# Mutating a minibinder against a septum formation initiator family protein

The target is a septum formation initiator family protein: MNITKATEADLEELERQLGRIPRGVVGIAARCVCSKPLVVATAPVLENGEPFPTVFYLSHPAIVKAASRLEADKQMETYQDMLADLDFAARYKKAYETYLRQREQVALQAGVEVPEAIAKVAAGGLPTRVKCLHALIGHSLASGPGVNPVGDLALEQIAQSGEWDAKKCYCNA

The starting binder is: REELKREIERRLMKEFLEEQGIDFDIDELPEMTVEEFARYINSPDSPYYNPSSNPAGDHLFWKYDRALEELDQ

In silico complex, binder last:
Amino acid sequence: MNITKATEADLEELERQLGRIPRGVVGIAARCVCSKPLVVATAPVLENGEPFPTVFYLSHPAIVKAASRLEADKQMETYQDMLADLDFAARYKKAYETYLRQREQVALQAGVEVPEAIAKVAAGGLPTRVKCLHALIGHSLASGPGVNPVGDLALEQIAQSGEWDAKKCYCNA
Amino acid sequence: REELKREIERRLMKEFLEEQGIDFDIDELPEMTVEEFARYINSPDSPYYNPSSNPAGDHLFWKYDRALEELDQ
């Protein structure tokens, strides 16, 4: 996991991508080949004190749209069914453990503590459910392949459909 | 119990819309769960799709689960 400080240009691009400046930006966790943001690392607590369990916030419009299409096509049911396989479930549980460790690293970088309310809560349905592909894809993009098996599969399907892949720039498409 | 769950869901959906800056009356939608709502709002074919806001329902799902835990106390 490599989180780079968000520059003023990054924040301007995030505003274009998301329609607002995102809350709790700690840095950029994944970047396009052109260096524009794909995933934001967000602090585990908002300015108002509210816990925020999503660490890796997907921002790139092409990937967001592709993730939404997979969810609308009920692809999460297929991924959920795969958790009946004990090996796949074990990898997903490791993803959960990695996610919690990564949250602590982001909190340290932000100079805040992880709220007790979310100390054992990951994101996207980890470790036993598949509930939000946006969160799971964000985890895969921030961590690289081999960490989150569901996020990895979703990205593979998105690449096969031509909606987004890591070798190209989709930022002006 | 089920009525309390629905009240929690509607409150959280309303708060979500307000946080995202979506000027929309939740009462104009059919009754739906937070999962159904998140998929509806985030579906590319939805008239309410907003790719610029936080399209993930992840935070909404967590708030709902926590509210259910508090209800069971």

Every structure here is computed, and every effect on binding is judged from those models of the complex, with nothing measured.

## Step 1: D to G at position 58

We begin with D to G at position 58, in the binder's third helix, and computed binding goes down. The aspartate hydrogen-bonds to the target's T54 and the backbone of G124, while resting against A123, C132 and A135. Glycine has no side chain to do this with, and it tends to loosen helices. The variant cannot be placed confidently, so these reasons are inferences. The template, our best design so far, remains the starting sequence.

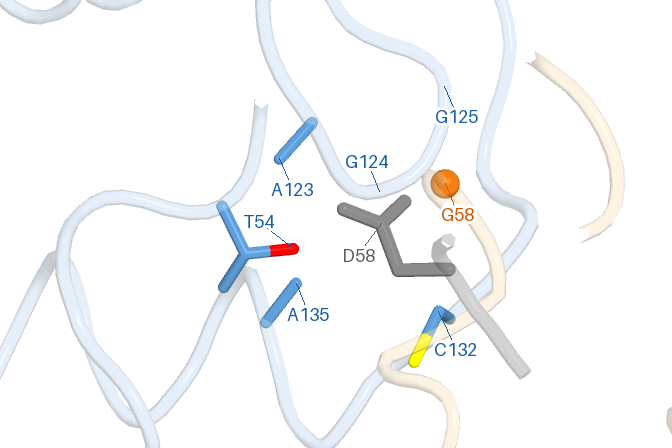
D to G at position 58 near target T54, G124 and C132, with the old side chain gray, the new residue orange and the target's residues blue. Here and below, any dashes link polar atoms that lie close in one sampled model; only those that persist from model to model count as bonds in the text.

## Step 2: E to K at position 35

In the second helix, E to K at position 35 is predicted to weaken binding. The glutamate forms a salt bridge with K131, on a target loop. Reversing the charge presumably turns attraction into repulsion, though the model gives no reliable arrangement to inspect. We keep E35.

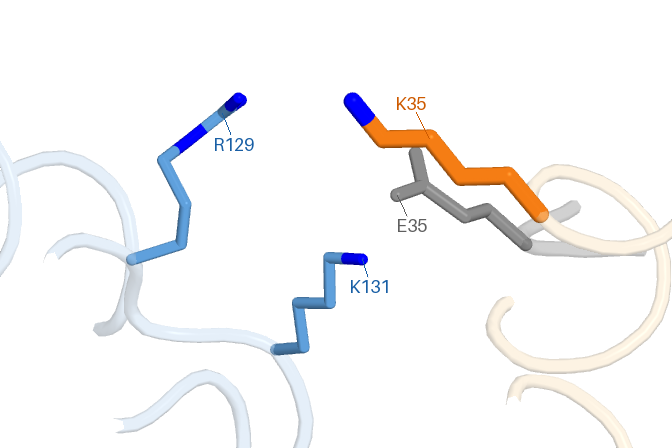
E to K at position 35, with target R129 and K131.

## Step 3: D to E at position 58

With D to E at position 58, computed binding falls sharply. The charge is the same, but the side chain is one carbon longer. Its placement is uncertain, so we can only infer that the extra length spoils the fit aspartate has with target T54 and G124. The template is unchanged.

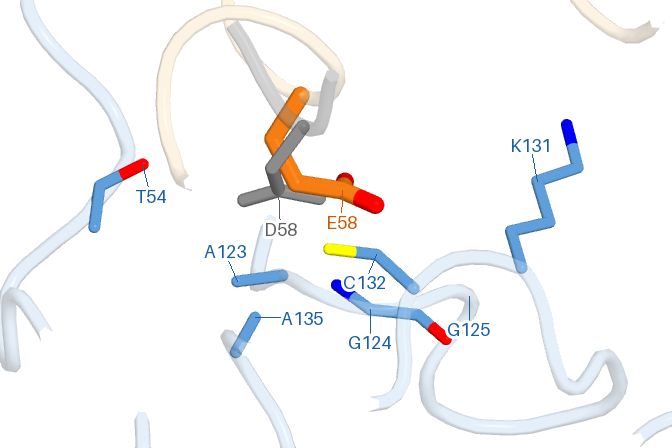
D to E at position 58, among target T54, A123, G124 and C132.

## Step 4: Q to F at position 20

Now take Q to F at position 20, in the first helix. This mutation is predicted to strengthen binding greatly. The glutamine hydrogen-bonds to the target's R20, whereas the phenylalanine lies against it. Aromatic rings suit arginine, offering a face to its flat, positively charged tip.

Other contacts shift too. Binder E19 leaves the like-charged target E50 and forms a salt bridge with R20. Binder N54 gains a hydrogen bond to target S68, and binder P55 meets target L58. The benefit may therefore extend beyond the ring itself. This variant becomes the template.

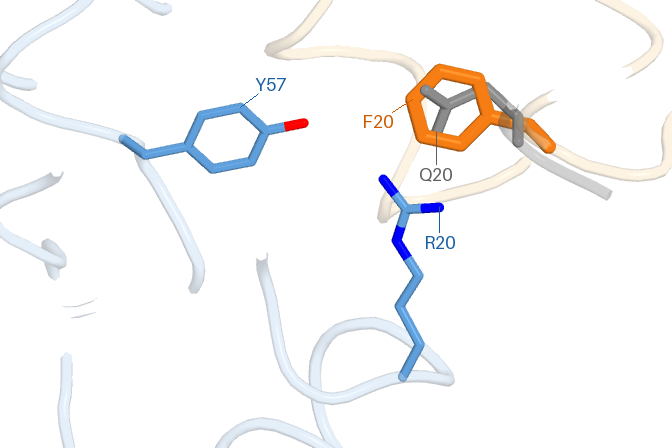
Q to F at position 20, with target R20 and Y57.

## Step 5: D to F at position 58

D to F at position 58 sends computed binding far down. The ring touches target P53, V121, A123, G124 and C132, but it cannot make aspartate's hydrogen bonds. Binder H59 also stops resting on target E50, and binder D65 loses a salt bridge with target K131. Together with glycine and glutamate, this suggests a site that needs a short side chain able to accept hydrogen bonds. D58 stays.

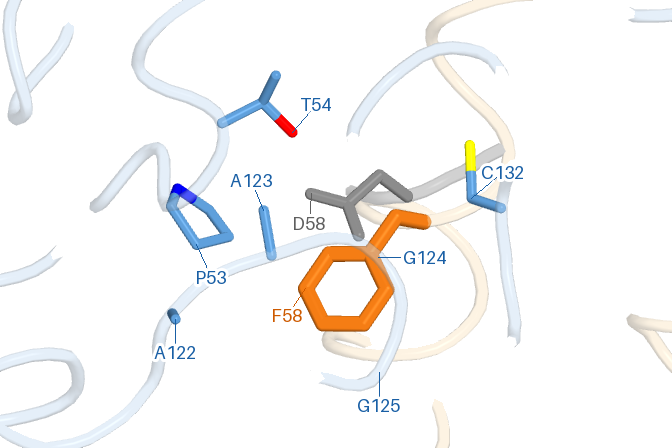
D to F at position 58, among target P53, T54, G124 and C132.

## Step 6: D to L at position 65

Further along the third helix, D to L at position 65 is predicted to weaken binding severely. The aspartate pairs with target K131, and leucine offers that lysine no counter-charge. This is the likely cost, although the variant's position on the target is unresolved. We leave the mutation behind.

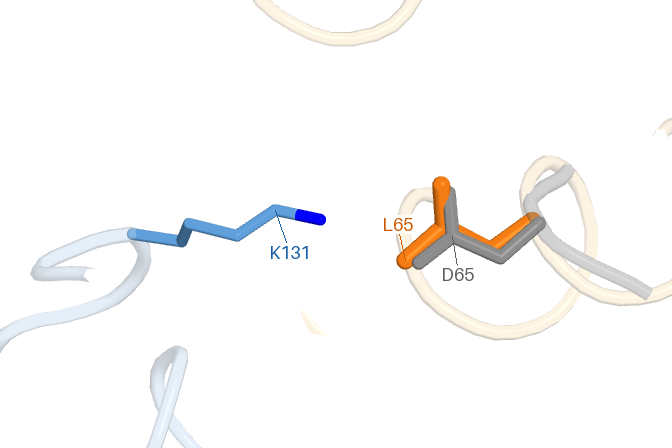
D to L at position 65 beside target K131, with the variant laid onto the earlier design's pose.

## Step 7: P to A at position 51

For P to A at position 51, in the loop before the third helix, computed binding is essentially unchanged. Proline only grazes target Q17, L18 and V64, and so does alanine. Apparently little depends on the ring here. The template keeps its proline.

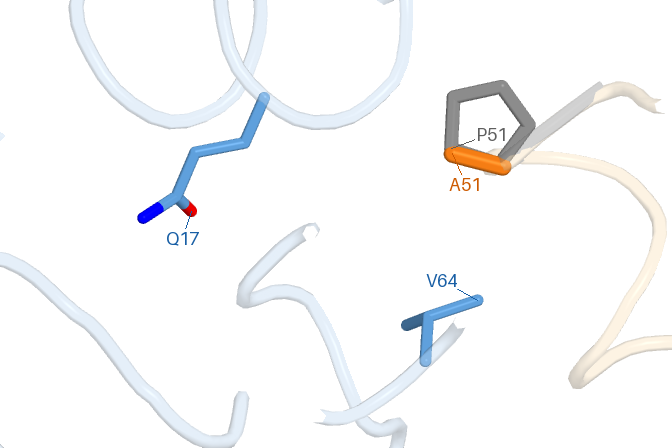
P to A at position 51, with target Q17 and V64.

## Step 8: R to E at position 39

Back in the second helix, R to E at position 39 lowers computed binding. The arginine lies against E71 on a target helix, while the glutamate makes a salt bridge with target K74 instead. That pairing may not repay the lost contact, especially with a negative charge now near E71. The mutation is dropped.

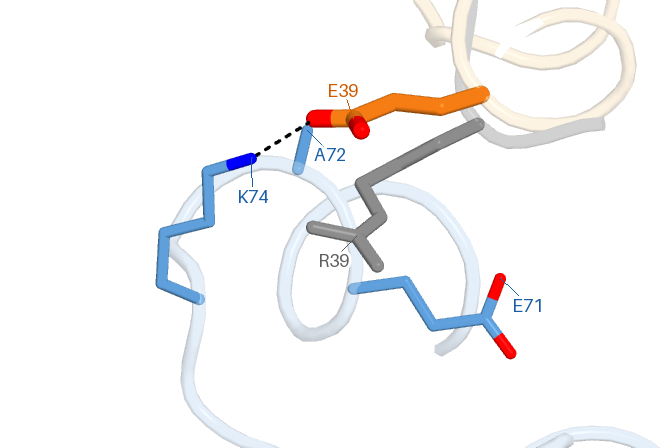
R to E at position 39, with target E71, A72 and K74.

## Step 9: E to S at position 35

Computed binding goes down with E to S at position 35. The salt bridge to target K131 disappears, serine finds no lasting partner, and binder H59 loses its contact with target P53. Serine adds no repulsion, so the two mutations at this position suggest that the acid itself is useful. We retain it.

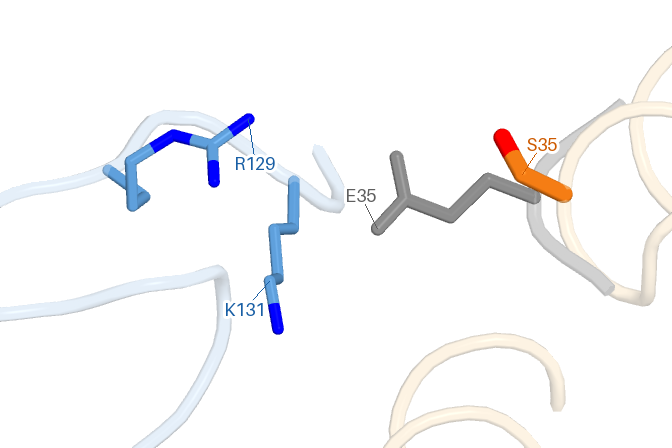
E to S at position 35, with target R129 and K131.

## Step 10: D to T at position 65

D to T at position 65 is predicted to weaken binding a great deal. Threonine is small and polar, but it cannot replace the salt bridge to target K131. The model is unsure where this variant sits. Still, leucine and threonine both lack the negative charge, which points to that as the common cause. D65 remains.

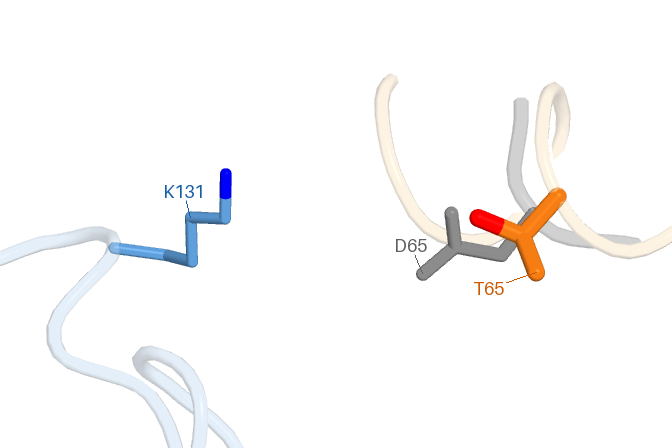
D to T at position 65, with target K131.

## Step 11: P to Q at position 44

In the loop after the second helix, P to Q at position 44 brings computed binding down. Proline sits against a target helix at K65, S68 and R69, whereas glutamine merely brushes K65 and R69. Binder Y49 also loses its hydrogen bond to the backbone of target K65. The compact, rigid ring probably both fits this surface and steadies the loop, and we keep it.

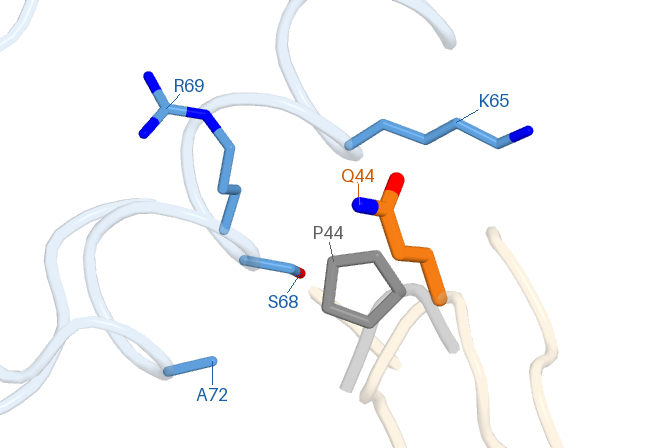
P to Q at position 44, with target K65, S68 and R69.

## Step 12: Y to R at position 49

In the same loop, Y to R at position 49 is predicted to weaken binding. Tyrosine lies along target K65 and hydrogen-bonds to its backbone. Arginine makes only glancing contact with V64 and K65, perhaps because it shares the lysine's charge. Binder P51 and S52 gain contacts with target L18, but binder P55 loses target L58. The template stands.

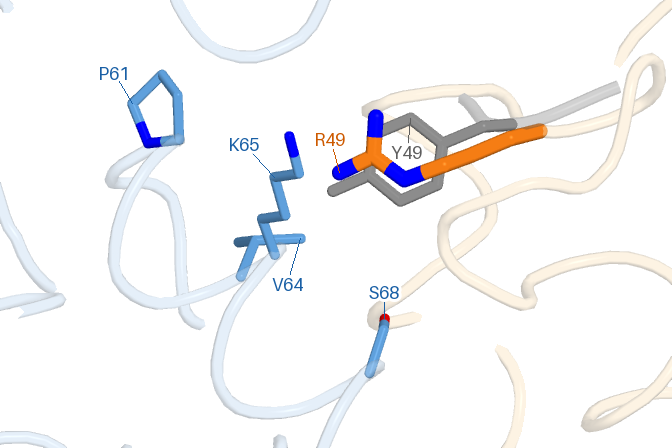
Y to R at position 49, with target P61, V64, K65 and S68.

## Step 13: R to Y at position 39

With R to Y at position 39, computed binding goes up. Like arginine, tyrosine rests on target E71, but it also reaches M76 and hydrogen-bonds to the backbone of K131. A ring tipped with a hydroxyl seems well suited to this mix of nonpolar surface and exposed backbone.

Elsewhere, binder E35 settles against target K131, binder F61 meets target C132, and binder N54 gains a backbone hydrogen bond with target H134. We carry Y39 forward in the template, alongside F20.

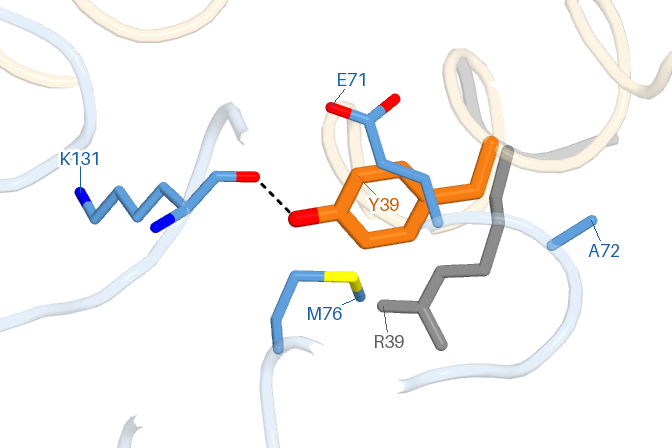
R to Y at position 39, with target E71, M76 and K131.

## Step 14: E to D at position 36

E to D at position 36, also in the second helix, leaves computed binding about level. The glutamate has no consistent target partner. The aspartate forms a salt bridge with target K74, which binder Y39 now touches too. These added contacts do not explain the flat result, and the mutation is not adopted.

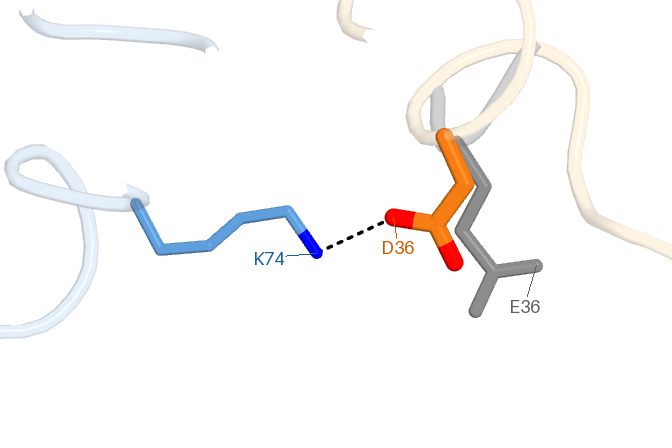
E to D at position 36, with target K74.

## Step 15: N to H at position 54

N to H at position 54, near the start of the third helix, is predicted to weaken binding. Histidine preserves the contacts with target V64 and H134 and the hydrogen bond to S68. However, the backbone hydrogen bond with H134 goes, as does the one from binder Y49 to target K65. The bulkier ring may nudge this region out of alignment. N54 stays.

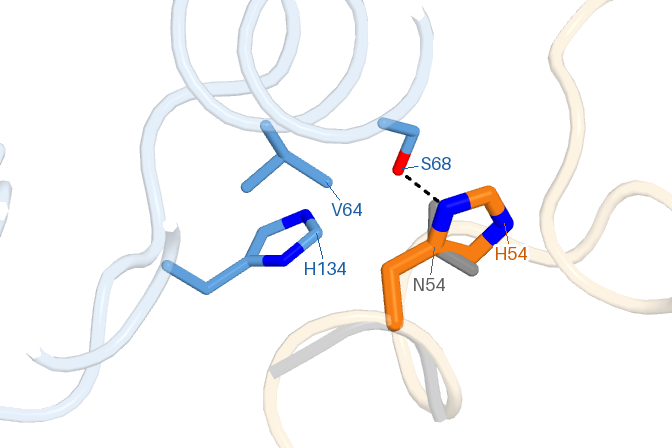
N to H at position 54, with target V64, S68 and H134.

## The design with Q to F at position 20 and R to Y at position 39

The best design carries these two mutations. Its interface is modelled with confidence, and its predicted binding is far stronger than at the start.

Its sequence is: REELKREIERRLMKEFLEEFGIDFDIDELPEMTVEEFAYYINSPDSPYYNPSSNPAGDHLFWKYDRALEELDQ

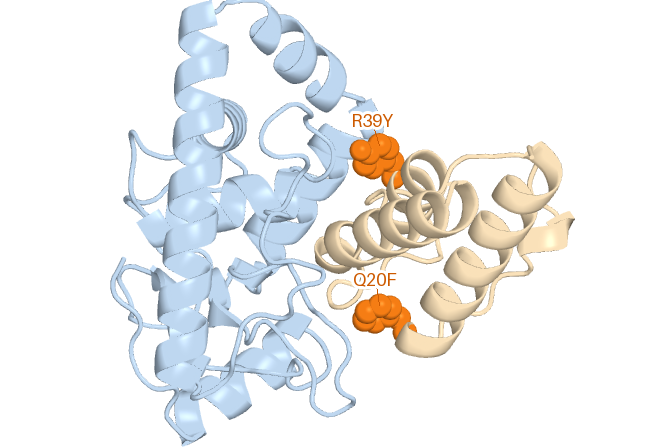
The whole final complex, with the target pale blue, the binder pale orange and the side chains of F20 and Y39 as orange spheres.

## What this target wants from a binder

The predictions favor aspartate at binder position 58, hydrogen-bonded to target T54 and G124, and acids at positions 35 and 65 to pair with target K131. They also favor aromatic rings at three places: phenylalanine at 20 against target R20, tyrosine at 39 between E71, M76 and K131, and tyrosine at 49 along K65. Proline at 44 and asparagine at 54 are preferred against the target helix bearing S68.

Binder H59 and K63 engage target E50, and W62 lies against target P51, P53, I118 and V121, although no step tests these positions. Positions 36 and 51 tolerate the modest changes tried.

The models argue against removing or enlarging the side chain at 58, losing either acid facing K131, or placing an acid at 39. They also disfavor glutamine at 44, arginine at 49 and histidine at 54. Finally, a new salt bridge is no guarantee: neither of those made with target K74 comes with stronger predicted binding.